Changing an antibody's interface with HlyU

Our target is the transcriptional activator HlyU from Hyphomicrobiales: MASFLSNILSIFSGGGKSAEPSGTAAEPVEHGGCLIHATPIREGSQFRLAGRIEKDVNGEVLERTFVRADVFTSMDDAVEYTVKKAQQIIDQNGPSLFADGAKSRSA

Our starting binder is an antibody Fv: VH: QVQLVQSGAEVKKPGSSVKVSCKASGGTFIVSRISWVRQAPGQGLEYLGWIFPYDGETKYNEKFKGRVTITADKSTSTAYMELSSLRSEDTAVYYCARNLGDSLGDSYRDYWGQGTMVTVSS VL: DVVMTQSPLSLPVTLGQPASISCRSSQSVYFFKDYYLLYWFQQRPGQSPRRLIYKASIRDSGVPDRFSGSGSGTDFTLKISRVEAEDVGVYYCMQDEYFPITFGQGTKLEIK

In silico complex, binder last:
Amino acid sequence: MASFLSNILSIFSGGGKSAEPSGTAAEPVEHGGCLIHATPIREGSQFRLAGRIEKDVNGEVLERTFVRADVFTSMDDAVEYTVKKAQQIIDQNGPSLFADGAKSRSA
Amino acid sequence: QVQLVQSGAEVKKPGSSVKVSCKASGGTFIVSRISWVRQAPGQGLEYLGWIFPYDGETKYNEKFKGRVTITADKSTSTAYMELSSLRSEDTAVYYCARNLGDSLGDSYRDYWGQGTMVTVSS
Amino acid sequence: DVVMTQSPLSLPVTLGQPASISCRSSQSVYFFKDYYLLYWFQQRPGQSPRRLIYKASIRDSGVPDRFSGSGSGTDFTLKISRVEAEDVGVYYCMQDEYFPITFGQGTKLEIK
């Protein structure tokens, strides 16, 4: 459990999807027993809504990733809406989000 | 320029299955939610489900009780919808639509296929 | 499922006059900030649907400014300030806050 946040920050920082300026790492968000990582994808001057949701289920970290068609000109907006989209995914699916036990899949 | 082209009209007997294709050209097929919607003659719009071609994740309207299956082939940019155990009330025009809903960002547009008439009759 | 209820279901209008279509959801379709995942579609005779409005009030590009959307919570309205002959068709509201996506019954707009 404690290394969960550390591993997530490492993945986000080293994921290669965006260059974080000055070594700043995005903060994960907790929601509904899950950990949300906003990792928008830089596409030229725009940022695509993208992230992942992680949950510790019986000692194993399960992952649900999501990418959407939405793009933003502001990284801050992209992060904010990614977190809210993740919260919606968690709320809409409830227990079914991780019920199949898949280690990693999209949502 | 985004285009969604669906397969041609079909006439089916009750109890059989139909598989409708939806070929996308242009745009961002892999990251787009591809939805399926139907419309019975003279009736409104009814949602069947979606697929994200990125990794094949799907979600289906419970109303269809597992009769619907949606798939995608990333190499051909084609989505498919299969409806099994057909009944006369499944007679409808079936549409695919890209990015139906999910309009949060600064750049977004839905696109619809031309529709595929499926007629279920004895 | 979220029930989307449109009123009226049939809307005869004189050319050049305003038109108003109501849509009520059985529960709030609020997403975030002042955004509602509430959409309006137009379906002209013999055509696929076309989105007019998203986020309850934002017009898609190419949609004439005589179309406007408003509302919040559970009550939403599509207005056409001055109906033209090309506006004939069926109008649907739709929500995507909750799965499954659900549509209103449709409002058939006709010229008197």
């Amino acid at each position: 459990m404690a290394s969960f946040l550390s591993n997530i920050l490492s993945i986000f920082s080293g994921g290669g999807k965006s260059a974080e300026p000055s070594g700043t790492a995005a903060e994960p968000v907790e929601h509904g027993g899950c950990l949300i990582h906003a990792t928008p994808i830089r596409e030229g001057s725009q940022f695509r809504l993208a992230g992942r949701i992680e949950k510790d289920v019986n000692g194993e970290v399960l992952e649900r990733t999501f990418v959407r068609a939405d793009v933003f000109t502001s990284m801050d907006d992209a992060v904010e809406y990614t977190v809210k989209k993740a919260q919606q995914i968690i709320d809409q699916n409830g227990p079914s989000l991780f019920a199949d036990g898949a280690k990693s899949r999209s949502a | 320029q985004v285009q969604l082209v669906q397969s041609g009209a079909e006439v089916k007997k009750p109890g059989s299955s139909v598989k409708v294709s939806c070929k996308a050209s242009g745009g961002t097929f892999i990251v787009s939610r591809i939805s399926w919607v139907r419309q019975a003659p003279g009736q409104g719009l009814e949602y069947l489900g979606w697929i994200f071609p990125y990794d094949g994740e799907t979600k289906y309207n419970e109303k269809f009780k597992g009769r619907v299956t949606i798939t995608a082939d990333k190499s051909t940019s084609t989505a498919y919808m299969e409806l099994s155990s057909l009944r006369s009330e499944d007679t409808a025009v079936y549409y695919c639509a890209r990015n139906l809903g999910d309009s949060l960002g600064d750049s977004y547009r839905d696109y619809w296929g031309q529709g595929t008439m499926v007629t279920v009759s004895s | 499922d979220v029930v989307m209820t449109q009123s009226p279901l049939s809307l005869p209008v004189t050319l050049g006059q305003p038109a108003s279509i109501s849509c009520r959801s059985s529960q709030s379709v609020y997403f975030f900030k002042d955004y509602y995942l509430l959409y309006w579609f137009q379906q002209r005779p013999g055509q696929s649907p076309r989105r007019l409005i998203y986020k309850a009030s934002i017009r898609d590009s190419g949609v004439p400014d005589r179309f406007s959307g408003s509302g919040s919570g559970t009550d939403f309205t599509l207005k056409i300030s001055r109906v033209e002959a090309e506006d004939v068709g069926v109008y649907y509201c739709m929500q995507d806050e909750y799965f499954p996506i659900t549509f209103g019954q449709g409002t058939k707009l006709e010229i008197k």

None of these binders has been made or tested, so every structure and binding effect is a prediction. Numbering runs sequentially along each chain and follows no antibody scheme. I call binder residues heavy or light; the others belong to the target.

Let's look at the site. The third heavy loop runs along target residues R68 to V71, while the second reaches R105 and S106 near the C terminus. The light chain lies against a helix carrying E80, Y81, K84 and Q88. Each mutant is made from the best design so far, which I call the incumbent, and is compared with it.

Following heavy E57S, the binder is predicted to bind more strongly. The glutamate forms a salt bridge with R105, whereas serine rests against S106 and hydrogen bonds to its backbone. A short polar side chain may simply fit closer to this tail. Meanwhile, light D96 gains a backbone hydrogen bond to Q88, and light E97 loses its side-chain bond there. This mutant becomes the incumbent.

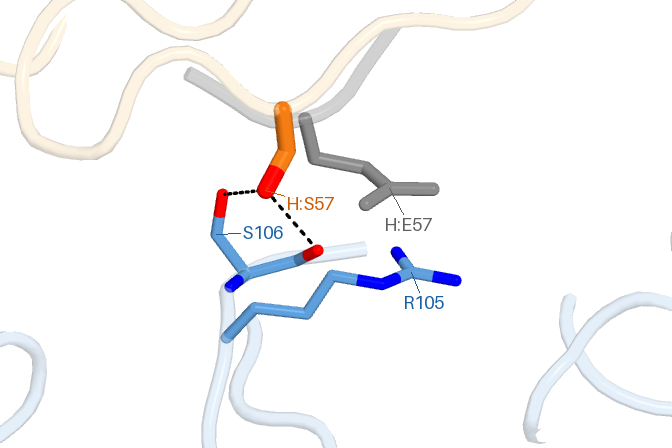
Heavy E57S near R105 and S106, with the old binder laid onto the new pose, the old side chain gray, the new one orange and target residues blue. Here and below, any dashes link polar atoms that lie close in one sampled model; the text goes by what most predictions agree on, which may be fewer bonds.

In the heavy D102N mutant, the modelled interaction is greatly weakened. Aspartate lies against R68 and forms a salt bridge with it; with asparagine, the binder cannot be placed reliably. Because the two side chains are nearly the same size, the negative charge is probably what matters.

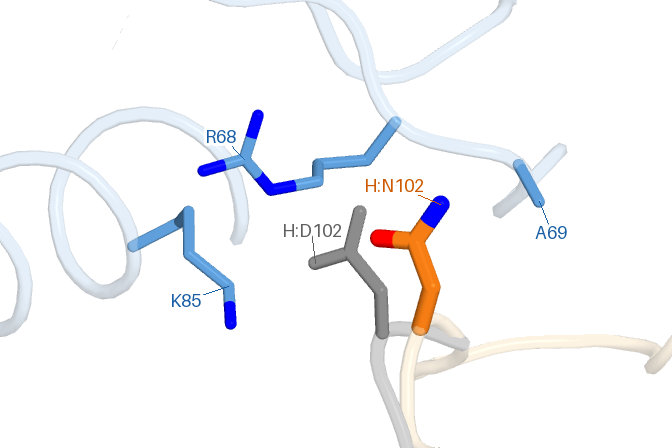
Heavy D102N with R68, A69 and K85.

Take heavy F52L + heavy S103Y + light D96T + light Y98Q. The computed verdict is a severely impaired binder. In the incumbent, heavy F52 sits against S106 and A107, the light D96 backbone bonds to Q88, and heavy S103 and light Y98 just graze D70 and Q92, respectively. The mutant has no dependable structure with the target, and we cannot blame any one change.

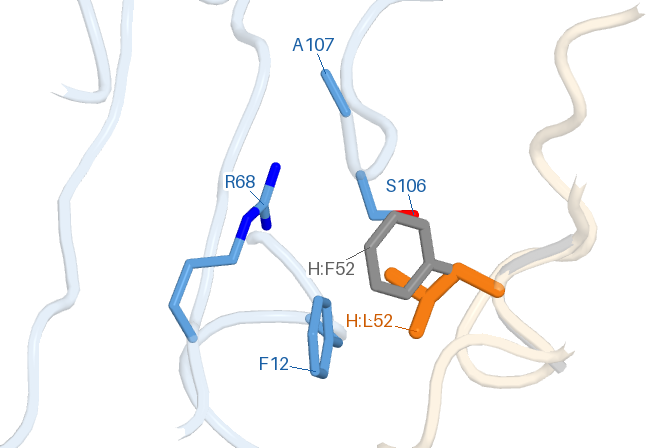
Heavy F52L near F12, R68, S106 and A107, with the mutant laid onto the earlier pose.

Predicted engagement of the target by heavy D55S wanes sharply. Aspartate contacts R105 and hydrogen bonds to both the backbone and side chain of S106. Serine may be too short to do that job, though the mutant's placement is too uncertain to check.

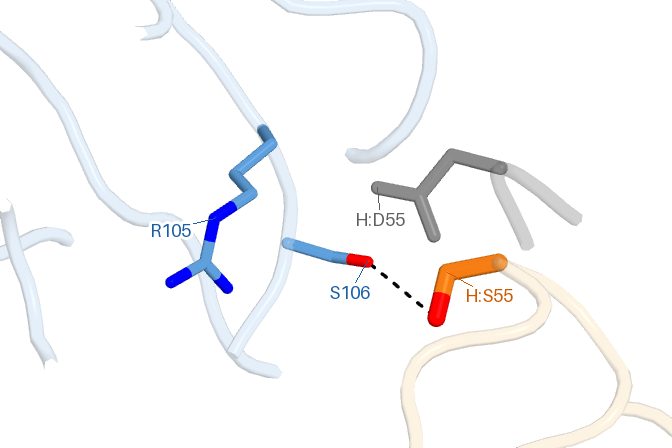
Heavy D55S beside R105 and S106.

It seems that heavy G105R is unfavorable to predicted binding. The backbone hydrogen bond to D70 survives, and arginine adds a contact with F72, so the contacts don't explain the loss. Perhaps this loop needs glycine's small size or flexibility.

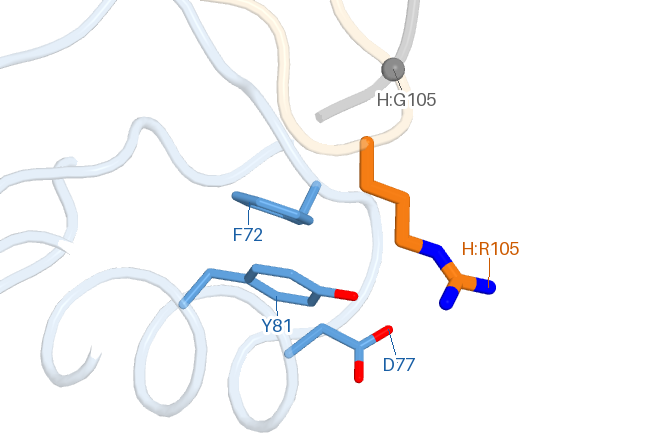
Heavy G105R near F72, D77 and Y81, with the old binder laid onto the new pose.

Following heavy D102M, we expect much weaker binding. Methionine offers a greasy surface but cannot replace the salt bridge to R68, and no trustworthy arrangement of the complex emerges. Together with the asparagine result, this points again to charge.

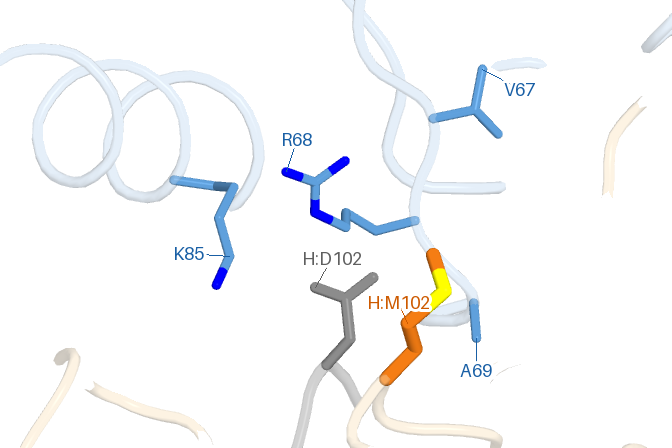
Heavy D102M with V67, R68, A69 and K85.

In the heavy S32Q mutant, the predicted interaction is greatly strengthened. Serine makes no lasting contact, and glutamine only brushes A69, which seems little for so large a gain. But the heavy D102 backbone now bonds to R68, and light F31 meets Y81, so the benefit may come indirectly, through how the loops settle. We carry this change forward.

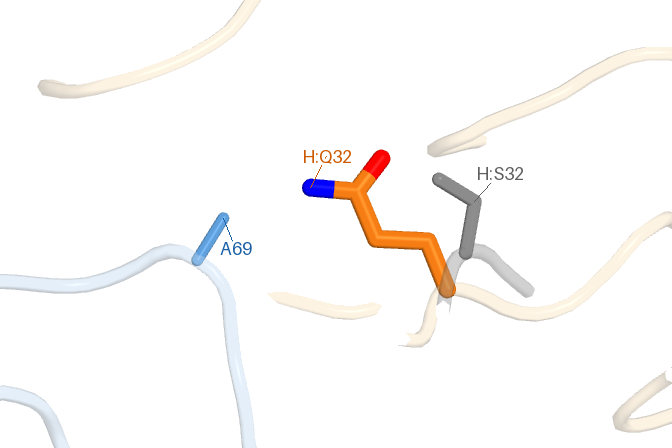
Heavy S32Q beside A69.

For light E97L, the computed verdict is an equivalent binder. Either residue hydrogen bonds to Q88 and Q92 through its backbone, which may be why the charge is dispensable. Leucine adds packing against Q88, while light F31 loses Y81. The incumbent stays.

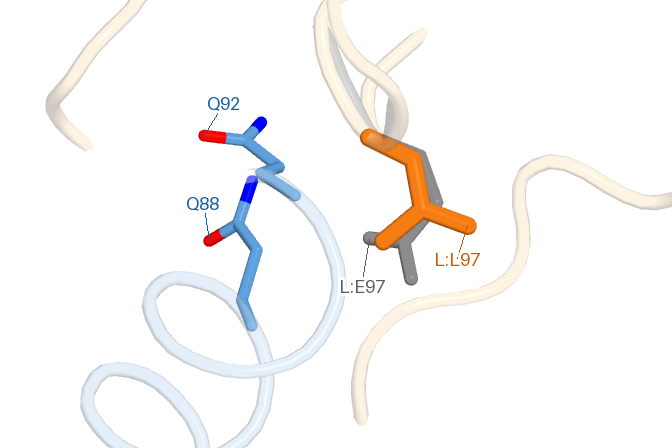
Light E97L with Q88 and Q92.

Modelled engagement by heavy K59N wanes. Lysine both hydrogen bonds to N93 and lies against it, and asparagine keeps only the bond. That suggests lysine's long carbon chain contributes as well as its polar tip.

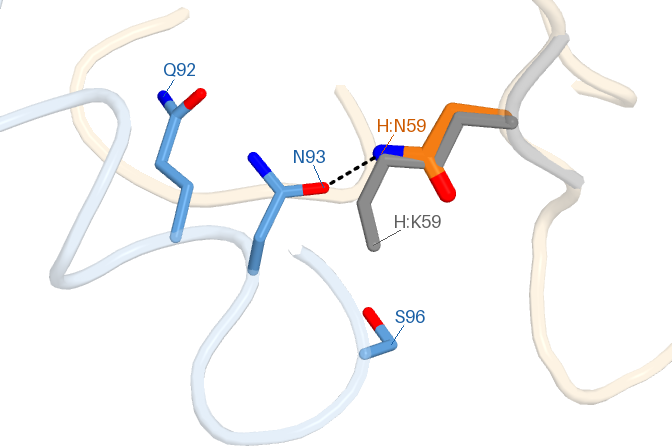
Heavy K59N near Q92, N93 and S96.

It seems that heavy G105R, now placed in the incumbent carrying heavy S32Q, is strongly unfavorable to predicted binding. Glycine here only skims D70, whereas arginine reaches F72 and Y81 and forms a salt bridge with D77. Elsewhere, heavy D102 pairs with K85, heavy Y54 meets V67, and heavy F52 trades S106 for R68, while heavy V31 loses I8 and heavy W50 loses A107. These attractive new contacts may come at the price of shifting the wider interface.

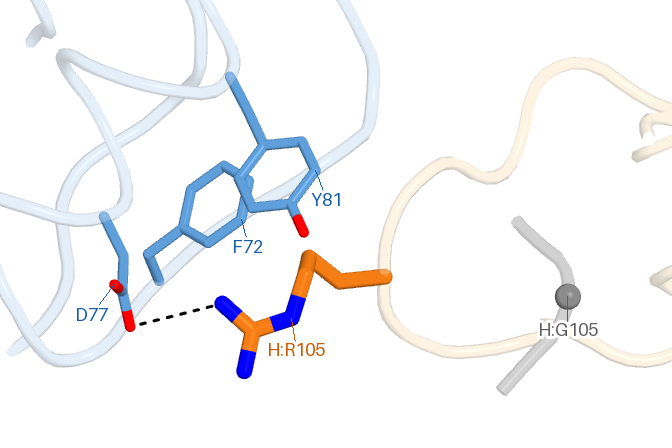
Heavy G105R with F72, D77 and Y81, the old binder overlaid on the new pose.

Following heavy F52Y, predicted binding is far weaker. Phenylalanine rests on S106, but tyrosine lies against R68 and hydrogen bonds to it. The heavy D102 backbone loses its own bond to R68, and heavy V31 and heavy W50 let go of I8 and A107. The added hydroxyl may draw the ring toward a partner that suits its neighbors poorly.

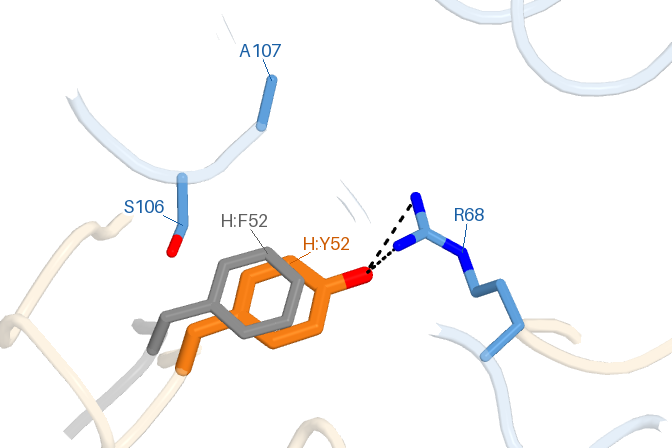
Heavy F52Y among R68, S106 and A107.

In the heavy Y54F mutant, the computed interaction is about preserved. In this incumbent, tyrosine lies against F4 and N7, hydrogen bonding to N7 and the backbone of S3 and F4. Phenylalanine gives all that up and merely grazes S106. The contacts don't account for the tie, though these N-terminal bonds may be worth little. We keep tyrosine.

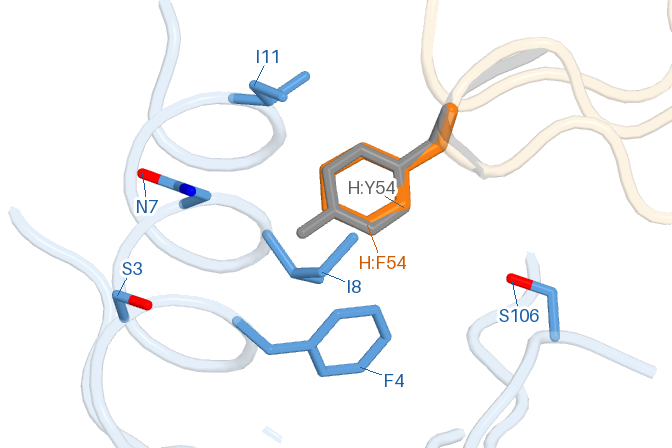
Heavy Y54F with S3, F4, N7, I8, I11 and S106.

Take heavy F52I + heavy D106E + heavy Y108P + light E97L. The computed verdict is an improved binder. Heavy I52 covers A107 as well as S106. Where heavy D106 has no stable contact in the incumbent, glutamate hydrogen bonds to Q46 and restores a backbone pairing with V71 seen in the starting design. Heavy P108 keeps the contact with A69, and light L97 keeps the backbone bonds to Q88 and Q92.

Around them, heavy Q32 settles against A69 and the heavy G105 backbone bonds to D70, although heavy D102 loses its backbone bond to R68 and light F31 leaves K85. The third heavy loop may be better seated, but we cannot credit a single change; light E97L alone is neutral. All four enter the new incumbent.

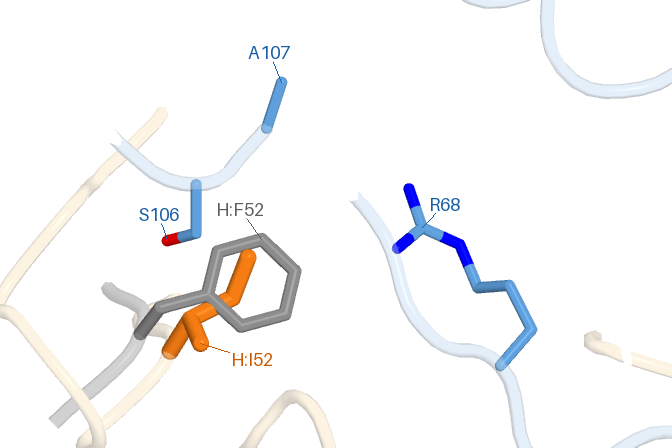
Heavy F52I with R68, S106 and A107.

Predicted engagement by heavy S103V persists essentially unchanged. Serine bonds to D70 through its backbone, while valine hardly reaches it, and light L97 gains contact with Q88. With neighboring backbone groups also holding D70, this bond may be expendable. We keep serine.

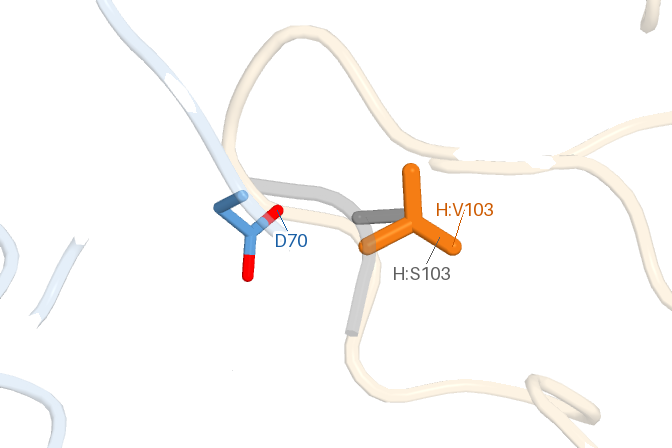
Heavy S103V beside D70.

It seems that heavy D55Q is of little consequence for predicted binding. Aspartate's side chain hydrogen bonds to S106; glutamine holds S106 through its own backbone and reaches the backbone of T65 and V67. Heavy I52 gains R68 and heavy S57 gains A107, while heavy I30 loses I11, heavy Q32 loses its packing on A69, and heavy R33 moves away from the like-charged R68. Charge appears dispensable here if other bonds compensate, which serine may be too short to make. The incumbent stands.

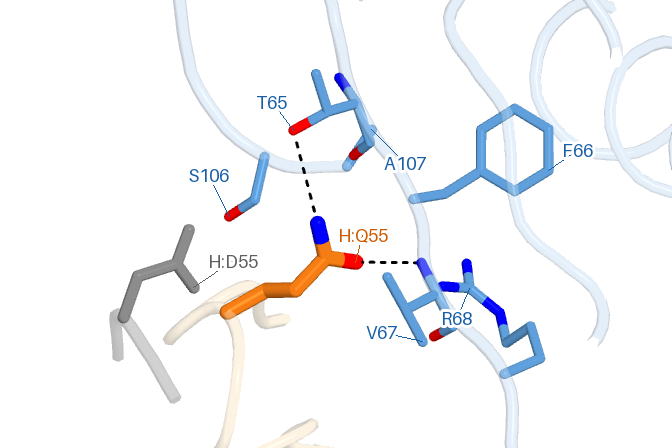
Heavy D55Q near T65, V67, R68, S106 and A107, with the old binder laid onto the new pose.

Following heavy I30T + heavy D102F + heavy L104E + light F32D, we expect far weaker binding. The incumbent has heavy I30 on I11, heavy D102 paired with R68, heavy L104 against D70 and Y81, and light F32 against E80, Y81 and K84. The mutant cannot be positioned with confidence. Removing the salt bridge and putting acids beside D70 and E80 could each hurt, but their effects are inseparable here.

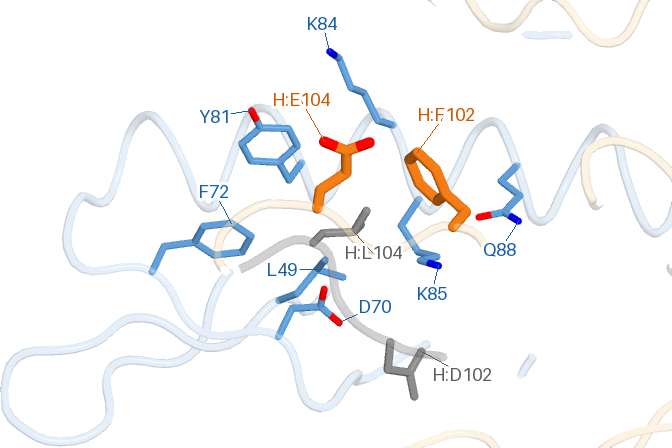
Heavy L104E and heavy D102F with L49, D70, F72, Y81, K84, K85 and Q88.

In the heavy D55N + heavy G105Q + heavy E106D + light L37V mutant, the modelled interaction is greatly weakened. Beforehand, heavy D55 bonds to S106, heavy G105 to D70, and heavy E106 to Q46 and V71, while light L37 is only just in reach of Q88. Afterward, we have no reliable pose to inspect. Losing the glycine is a suspect, given the arginine results, but this mutant doesn't isolate it.

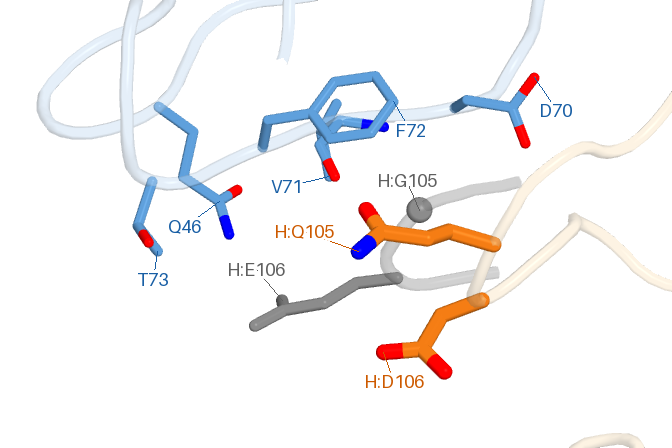
Heavy G105Q and heavy E106D with Q46, D70, V71, F72 and T73.

So the best design is heavy S32Q + heavy F52I + heavy E57S + heavy D106E + heavy Y108P + light E97L, predicted to bind far better than the start.

Here is its sequence: VH: QVQLVQSGAEVKKPGSSVKVSCKASGGTFIVQRISWVRQAPGQGLEYLGWIIPYDGSTKYNEKFKGRVTITADKSTSTAYMELSSLRSEDTAVYYCARNLGDSLGESPRDYWGQGTMVTVSS VL: DVVMTQSPLSLPVTLGQPASISCRSSQSVYFFKDYYLLYWFQQRPGQSPRRLIYKASIRDSGVPDRFSGSGSGTDFTLKISRVEAEDVGVYYCMQDLYFPITFGQGTKLEIK

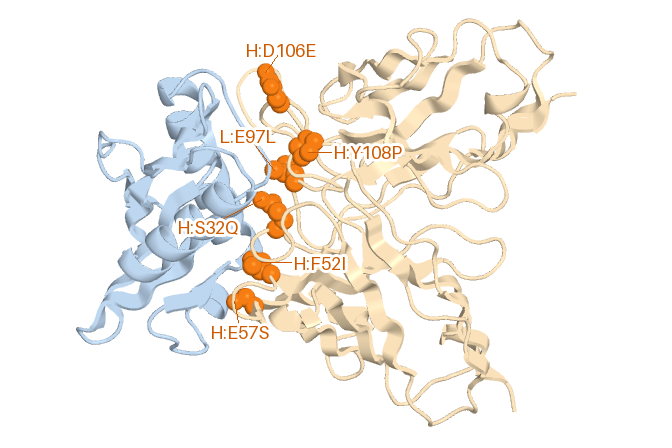
The whole final complex, with the target pale blue, the binder pale orange and side chains that differ from the start as orange spheres.

What, then, does HlyU want? Along the R68 to V71 loop, the predictions favor aspartate at heavy 102 to pair with R68, glycine at heavy 105 within a stretch of backbone holding D70, and glutamine at heavy 32 beside A69. Glutamate at heavy 106 and proline at heavy 108 fit too, though their support comes only from a combined change.

At the target's tail, they favor a hydrophobic isoleucine or phenylalanine at heavy 52, a small serine at heavy 57, and aspartate or glutamine at heavy 55 for hydrogen bonding. On the helix, they favor lysine at heavy 59 against N93. The best design also keeps aromatic light F31, light F32 and light Y35 there, although none is probed alone, while light 97 works through its backbone and accepts glutamate or leucine.

The predictions warn against neutralizing heavy 102, putting a bulky residue at heavy 105, adding a ring hydroxyl at heavy 52, or shortening heavy 55 or heavy 59, even when the new side chain seems to offer a good contact of its own.